The target was a HAD family hydrolase from Aquimarina.

Target sequence: MKKNKLYAIADLDGAFIKKIRVNSHSEVQKYIDKMHLKGISLSAWELSTSKRRLSKKLLSELESLISNNSHKLNKTDLLAFKKLLDKLKKYPAADGMIVVNQYFDTFLRELIPSKIWVAMGGTINK

Starting minibinder sequence: SFEWVDARVPAETYREDRRYLRGPRPLGSERDADGDEVFVVRVRFPRRIVRRNPAIVFADLPTASVDDQGSLSISTERGYMRLPLQ

A model of the two together, with the target as the first chain:
């Protein structure tokens, strides 16, 4: 029934540029290929269209996880988690993946609890 | 620096040495949803792209393709990107 898909557009380093609405994955491929012909290298990935916010319980769990793992995290990692927490407090959970895409490496992604990962639109098999 | 990723590559494209690989046999073969033969091969990607790019993160096995100009694309169920020719 729904005809619209939502995609995040980023550069190849994952820096977020914008969201676009399209009818199909093929339209995104054409857009990226068109920009490539202009010398602009982009990446895209589908965002969940859910407007559901992360529950207060899961937000609290994320806060606790950051505190409990602070000894394993350098300043950059802590900042990345702070950016994620701030995003998830103010916006739908699906928008958290924009922060993950830009600021999280494999190590940091593995620290995200599965419930939160799925709420952001991630698959159980990361 | 680079990192190895297993990827699906159309069989015809794989056989063209200058576009992909100079080396080993594919890990295996399968057919895609359209019935076309694809090989599963180990492909080199920049480590930064592999470790951080959600087009790769969201998929078990990305599909790699090379166009007539040698530009590599990476496709997954939920993501897409096209790399510069460099």
């Amino acid at each position: 029934m729904k005809k619209n898909k939502l995609y995040a557009i980023a550069d190849l380093d994952g820096a977020f540029i914008k969201k676009i609405r399209v009818n199909s994955h093929s339209e995104v491929q054409k857009y990226i290929d068109k920009m490539h012909l202009k010398g602009i290298s982009l990446s895209a990935w589908e965002l969940s269209t859910s407007k559901r916010r992360l529950s207060k319980k899961l937000l609290s769990e994320l806060e606790s996880l950051i505190s409990n793992n602070s000894h394993k995290l350098n300043k950059t990692d802590l900042l990345a988690f702070k950016k994620l927490l701030d995003k998830l407090k103010k916006y739908p959970a699906a928008d958290g993946m924009i922060v993950v895409n830009q600021y999280f490496d494999t190590f940091l992604r593995e620290l995200i609890p599965s419930k939160i990962w799925v709420a952001m639109g991630g698959t159980i098999n990361k | 620096s680079f990192e190895w990723v297993d990827a699906r590559v159309p069989a015809e494209t794989y056989r063209e040495d200058r576009r992909y690989l100079r080396g080993p046999r594919p890990l295996g073969s399968e057919r895609d949803a359209d019935g076309d033969e694809v090989f599963v091969v180990r492909v080199r990607f920049p480590r930064r792209i592999v470790r951080r790019n959600p087009a790769i993160v969201f998929a078990d096995l990305p599909t790699a393709s090379v166009d007539d100009q040698g530009s590599l694309s990476i496709s997954t169920e939920r993501g897409y990107m096209r790399l510069p020719l460099q």

Every structure and every verdict on binding here came from a prediction, and none from a measurement.

The first round made the edit Y80→G in strand 6 of the binder. The tyrosine lay against the target's Q29, I32 and D33, hydrogen-bonded to D33, and paired its backbone with that of target A44. The predicted effect was strongly negative, and the starting design remained the incumbent, the best design so far. The variant could not be placed reliably on the target. Glycine offers no side chain to cover the target's helix, and its flexibility probably weakened the strand as well.

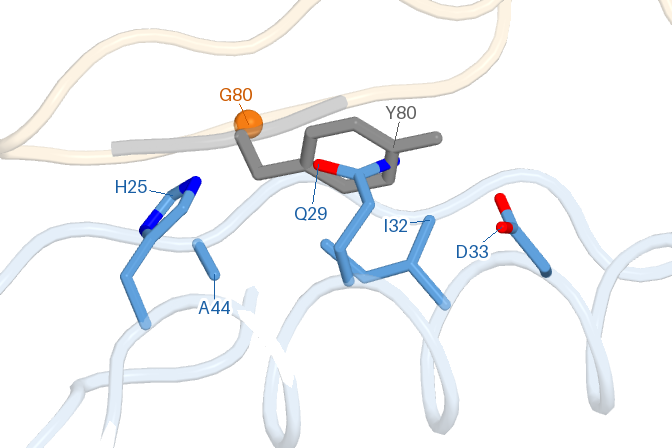
Y80→G, with the old side chain in gray, the new residue in orange, and target residues H25, Q29, I32, D33 and A44 in blue. Each close-up shows one of several predicted models, with close polar atoms joined by dashes; the text follows the consensus of the predictions, so the two can differ.

Next came T76→S in strand 5, where the threonine only grazed target H25. The predicted effect was neutral, so the edit was not kept. The serine made a backbone hydrogen bond to H25, and binder N53 gained one to the backbone of target L12. Threonine's extra methyl group seemed to matter little here.

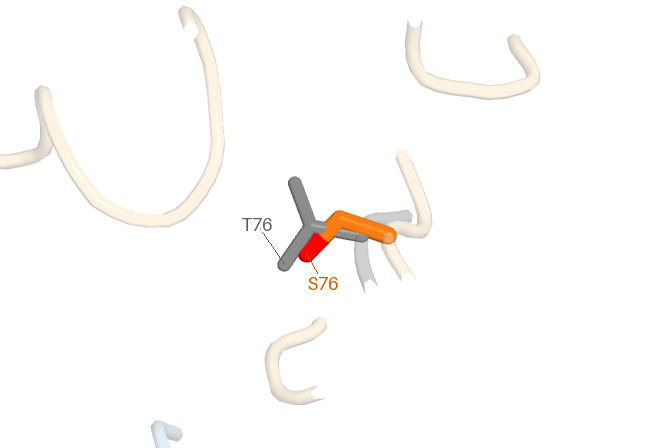
T76→S, with no target residue near enough to be drawn.

Round three tried R78→E in a binder loop. The arginine paired backbone to backbone with target E46 and also hydrogen-bonded to the main chain of target E46 and G121. This had a large negative predicted effect and was discarded. No dependable bound arrangement emerged. A likely reason was that glutamate could not donate arginine's hydrogen bonds and brought a negative charge close to the acidic E46.

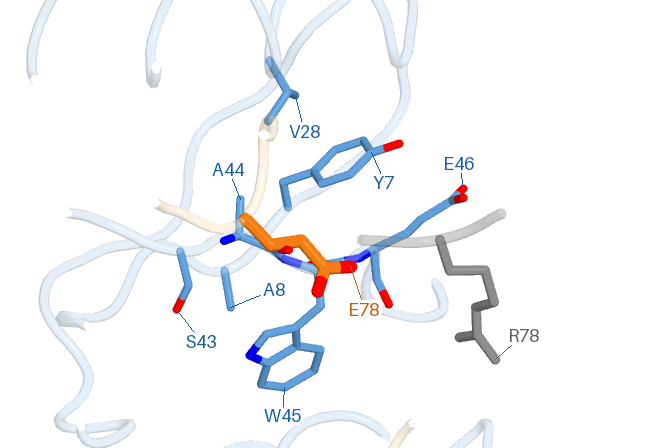
R78→E overlaid on the earlier design's pose, near target residues including S43, A44, W45 and E46.

Round four combined R48→L/R82→I/L83→I. R48, in helix 2, formed a salt bridge with target D13. In strand 6, R82 rested on target D33 and H36 and formed a salt bridge with D33, while L83 touched target L12. Together the edits were strongly negative in the prediction, and all were dropped. The binder's position became uncertain. Taking positive partners away from the target's aspartates was a plausible cause, although the loss could not be assigned to any one edit.

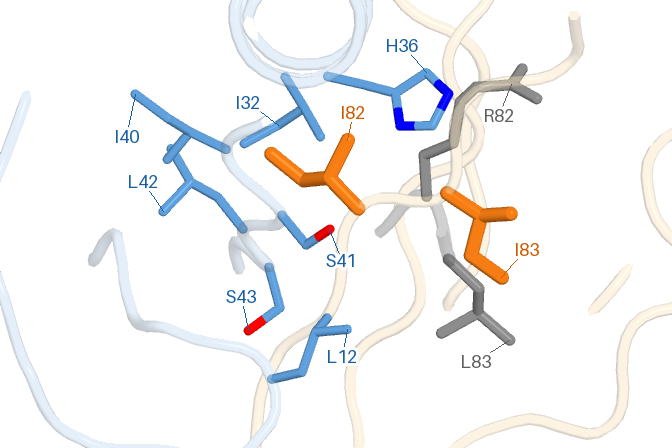
R82→I/L83→I overlaid on the earlier design's pose, with target residues including L12, I32, H36 and L42.

In round five, F58→R replaced a helix 3 phenylalanine that leaned on target M97. The predicted effect was positive, and the variant became the incumbent. The arginine itself only brushed target T106, but other contacts shifted. Binder N53 hydrogen-bonded to the backbone of target L12, binder S75 to target H25, and binder R78 met target T123, while binder P54 left target N101. The benefit may have come from this resettling of the interface more than from any contact of the new side chain.

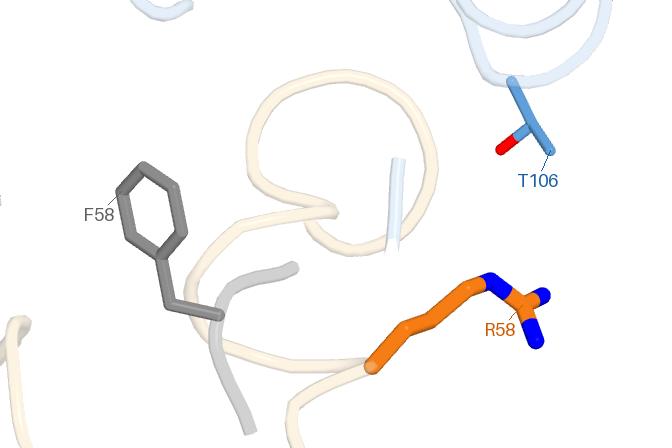
F58→R beside target T106, with the old binder superimposed on the new pose.

Round six applied R82→Y to this incumbent. Besides its salt bridge to target D33 and its packing against D33 and H36, the arginine now shared a backbone hydrogen bond with target L42. The predicted effect was sharply negative, and R82 stayed. The tyrosine variant had no trustworthy placement on the target. An aromatic ring can pack against a histidine, but it supplies no positive charge for an aspartate, which was probably what this site needed.

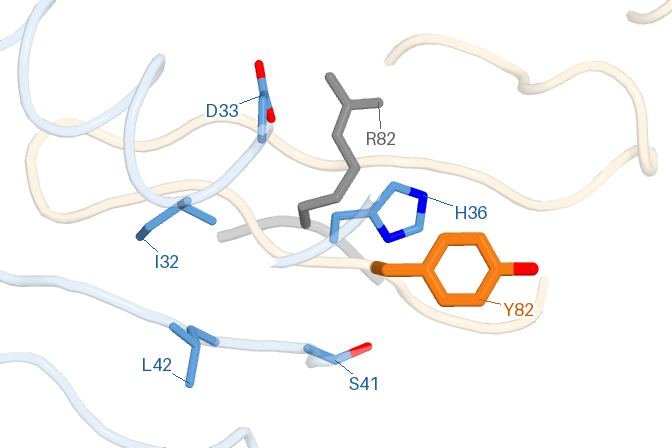
R82→Y overlaid on the earlier design's pose, among target I32, D33, H36, S41 and L42.

The seventh round made the edit S65→D in strand 4, at a serine with no lasting contact with the target. Its predicted effect was positive, and D65 was carried forward. The aspartate made no steady contact either, although binder A55 now settled against target W45. An indirect influence on the binder's fold or seating was possible, but the contacts did not show how it arose.

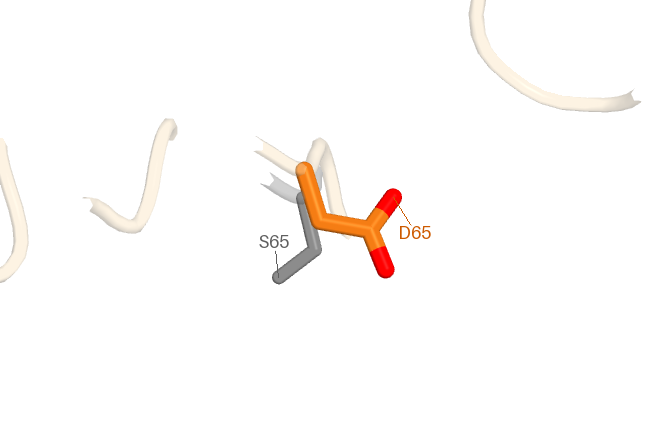
S65→D, with no target residue within drawing range.

Round eight tested V57→F in helix 3. The valine had touched target R109 in the starting design but had no stable partner in the incumbent. The edit came out positive in the prediction and joined R58 and D65 in a new incumbent. The phenylalanine found no stable partner of its own. However, binder P54 regained target N101, and binder R58 lay against target R109 despite their like charges. The larger side chain may have adjusted how helix 3 presented its neighbors.

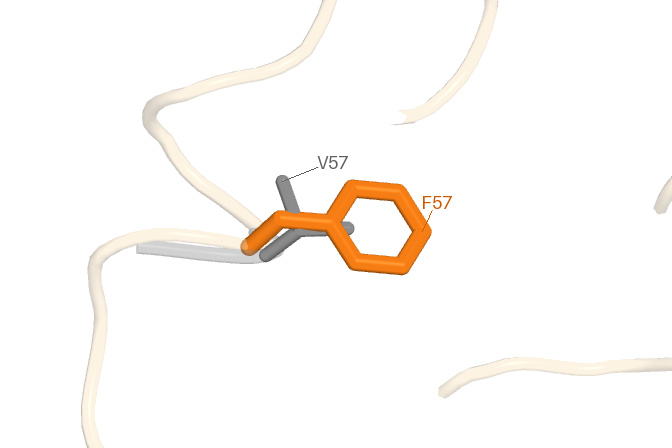
V57→F, with no target residue close enough to appear.

Round nine introduced Y80→M, at the tyrosine that still covered target Q29, I32 and D33 and hydrogen-bonded to D33. A large negative predicted effect left the incumbent in place. Methionine kept the backbone pairing with target A44 and touched target H25, V28, Q29 and I32, but it lost D33. Nearby, binder S75 lost its hydrogen bond to target Q29, and binder G79 its bond to target H25. Hydrophobic packing alone apparently could not replace a rigid ring with a hydroxyl at its tip.

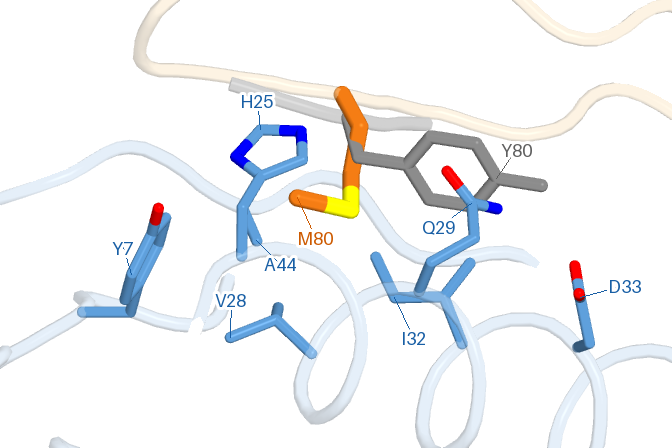
Y80→M among target residues including H25, V28, Q29, I32, D33 and A44.

In round ten, E12→D shortened a helix 1 side chain that had no persistent contact with the target. The predicted effect was negative, so the glutamate was retained. The aspartate likewise stayed off the target. Elsewhere, binder R78 lost a salt bridge with target E46, binder R58 a hydrogen bond to the backbone of target K126, and binder S71 its packing on target H36, while binder A59 gained a backbone hydrogen bond to target N125. Those losses could account for the result, but their link to so mild an edit was unclear.

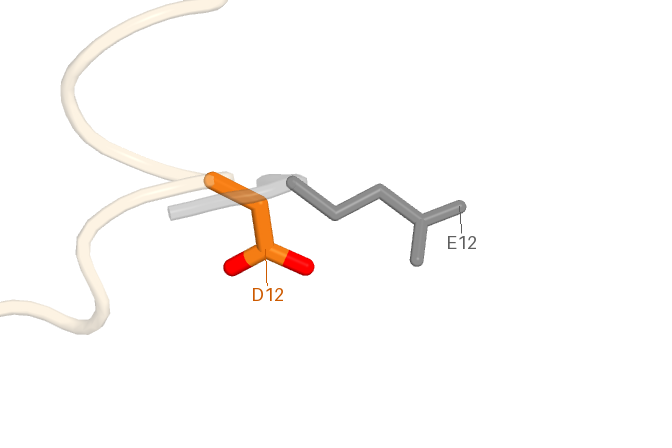
E12→D on the binder, with no target residue near enough to show.

Round eleven brought together A7→V/D17→R/L61→M, in strand 1, helix 1 and a loop respectively. None of the old residues held a steady contact with the target. The set had a positive predicted effect, and all three edits entered the incumbent. The new residues also lacked steady contacts, but binder R82 gained packing against target I32 and backbone pairing with target L42, while binder S75 lost its hydrogen bond to target Q29. Valine generally suits strands, and arginine suits helices better than aspartate does, so the fold may have benefited. No single edit could be credited.

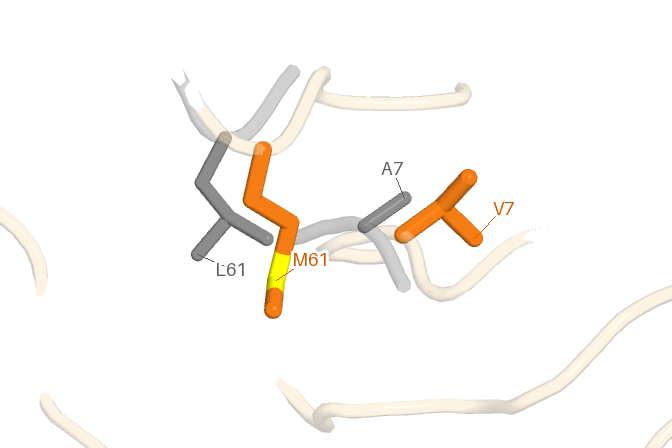
A7→V/L61→M, with no target residue close enough to be drawn.

Another trio followed in round twelve, P26→L/D36→R/A64→I, in strands 2, 3 and 4. These positions also had no regular partner on the target. The predicted effect was neutral, and the incumbent stood. The new side chains did not engage the target. Binder R82 gained a hydrogen bond to target H36, while binder T76 and G79 lost their backbone hydrogen bonds to target H25, changes that may have offset each other.

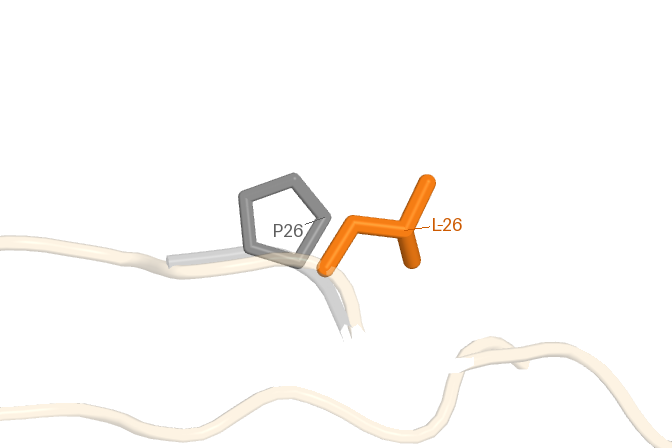
P26→L, with no target residue in drawing range.

Round thirteen took the binder edit D36→R alone, again replacing the strand 3 aspartate that made no steady target contact. The prediction was essentially unchanged, and the edit was set aside. The arginine found no partner, and no contacts shifted elsewhere. This position appeared to tolerate either charge.

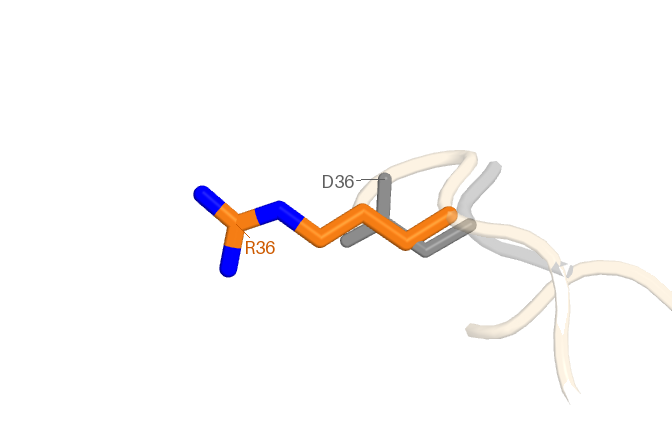
D36→R on the binder, with no target residue near enough to appear.

Round fourteen made the edit Y80→H, putting a different aromatic ring where tyrosine lay across target Q29, I32 and D33 and bonded to D33. The predicted effect was strongly negative, and tyrosine was kept. Histidine preserved the packing on Q29 and I32 and the backbone pairing with target A44, but lost contact with D33. Since methionine had also given up D33, the likeliest reading was that this position needed tyrosine's reach and hydroxyl, and that a shorter polar ring was not enough.

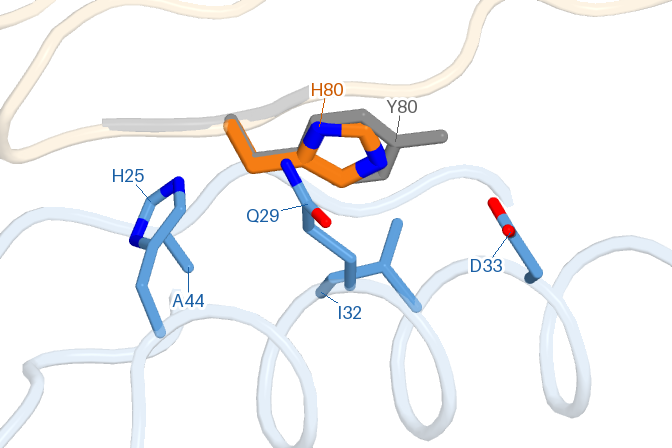
Y80→H with target H25, Q29, I32, D33 and A44.

In round fifteen, R52→Q changed a helix 2 arginine that rested against target D13. The edit was negative in its predicted effect and was not adopted. Glutamine still touched D13, and binder L83 gained contact with target L12, while binder R82 drew away from target I32. Even without a salt bridge, the arginine's positive charge had probably helped beside the aspartate, an attraction that a neutral amide could not match.

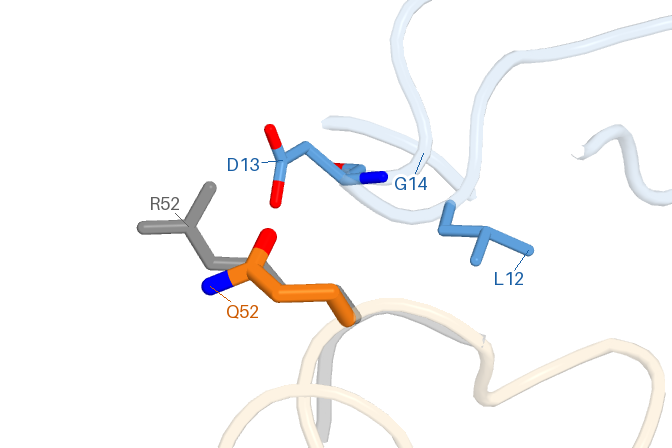
R52→Q beside target L12, D13 and G14.

Round sixteen tried R78→Y. By then this loop arginine lay along target E46, formed a salt bridge with it and paired with its backbone. The predicted effect was large and negative, leaving the incumbent unchanged. Tyrosine kept the backbone pairing but rested on target T123, and the salt bridge was gone. Among other shifts, binder T76 and G79 lost their hydrogen bonds to target H25, while binder R52 gained one to the backbone of target Q102. Taken with the glutamate variant, this suggested a need for a long, positively charged hydrogen-bond donor at position 78.

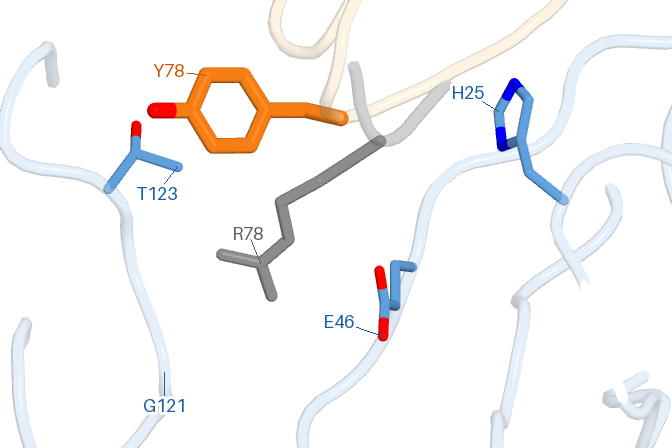
R78→Y with target H25, E46, G121 and T123.

The edit in round seventeen was R82→M. In the incumbent, this strand 6 arginine lay against target I32 and H36, formed a salt bridge with target D33 and paired with the backbone of target L42. The prediction showed a strongly negative effect, and the edit was rejected. No bound pose could be assigned with confidence. Methionine resembles arginine's long, flexible stem but lacks its charged end, so this result, like that for tyrosine, pointed to the salt bridge as the likely requirement.

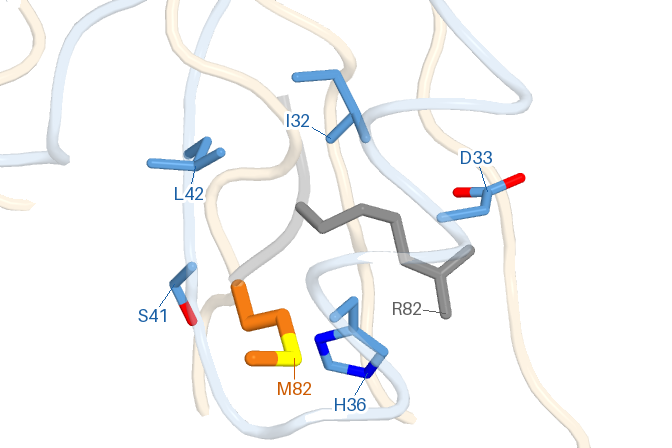
R82→M overlaid on the earlier design's pose, near target I32, D33, H36, S41 and L42.

Round eighteen moved one residue along the strand with L83→M. The leucine was only in light contact with target L12, H36 and S41. The predicted effect was neutral, and leucine remained. Methionine skimmed L12 and H36 in much the same way. A loosely engaged position apparently accepted another hydrophobic side chain of similar size.

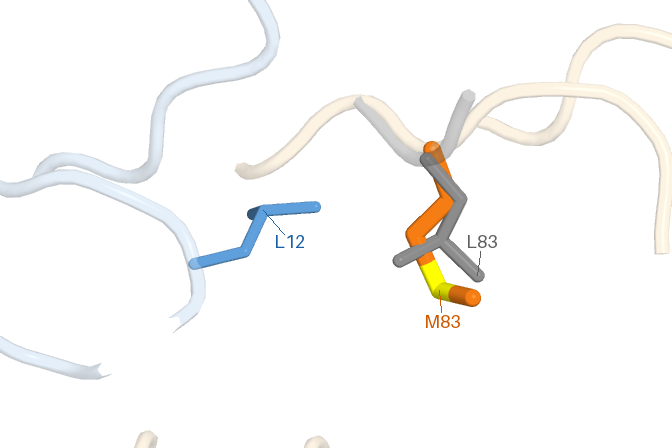
L83→M next to target L12.

Round nineteen tested G79→W in strand 6, where the glycine made a backbone hydrogen bond to target H25. Here the predicted effect was negative, and the incumbent was retained. Tryptophan lay against target S43 and W45, but the bond to H25 disappeared. Binder R48 traded its salt bridge with target D13 for simple packing, binder R52 moved from D13 to target Q102, and binder N53 lost its hydrogen bond to the backbone of target L12. The bulky ring probably won its own contacts by nudging the binder away from more useful polar ones.

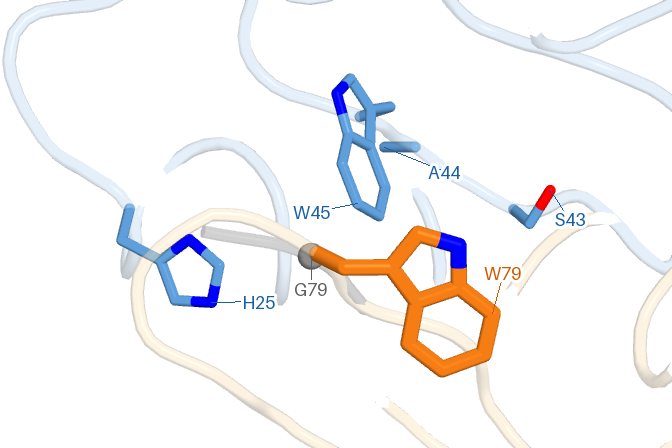
G79→W with target H25, S43, A44 and W45.

The best design overall was the incumbent established in round eleven. It carried A7→V/D17→R/V57→F/F58→R/L61→M/S65→D, whose combined predicted effect relative to the start was strongly positive, and its interface was modelled with confidence.

Final sequence: SFEWVDVRVPAETYRERRRYLRGPRPLGSERDADGDEVFVVRVRFPRRIVRRNPAIFRADMPTADVDDQGSLSISTERGYMRLPLQ

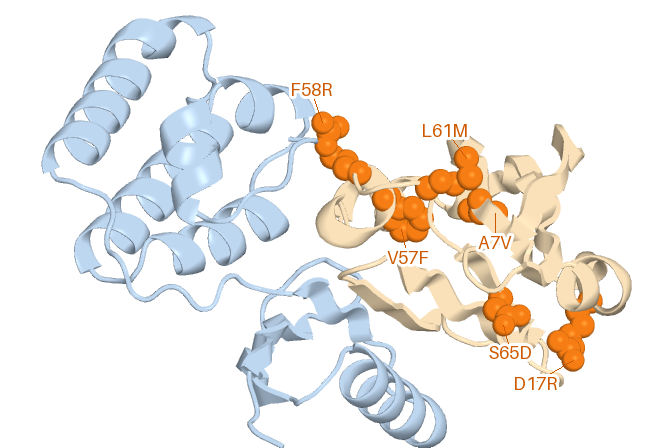
The whole final complex, with the target in pale blue, the binder in pale orange, and the side chains that differ from the start as orange spheres.

Above all, the predictions favored a binder whose segment from 78 to 82 paired its backbone with target L42, A44 and E46 while presenting particular side chains. These were arginine at 78 for target E46, tyrosine at 80 to cover target Q29 and I32 and hydrogen-bond to D33, and arginine at 82 to lie on target I32 and H36 and form a salt bridge with D33. Beside the target's loop at L12 and D13, they favored positive charge, supplied by binder R48 and R52, with binder I49 and N53 engaging L12. The evidence was more direct for R52, since R48 was never edited alone.

Helix 3 of the binder completed the modelled interface, with P54 against target N101 and R109, A55 against target W45, and R58 reaching target T106, N125 and K126. Arginine was preferred to phenylalanine at binder position 58, and phenylalanine to valine at 57. Apart from F58→R, the retained edits lay at positions without steady target contact and presumably acted indirectly, though E12→D showed that such positions could also carry a cost.

The predictions disfavored removing or reversing the binder's positive charges near target D13, D33 and E46, replacing Y80 with a residue that no longer engaged D33, and putting a bulky side chain in place of G79. Fresh packing contacts did not make up for the loss of these polar interactions.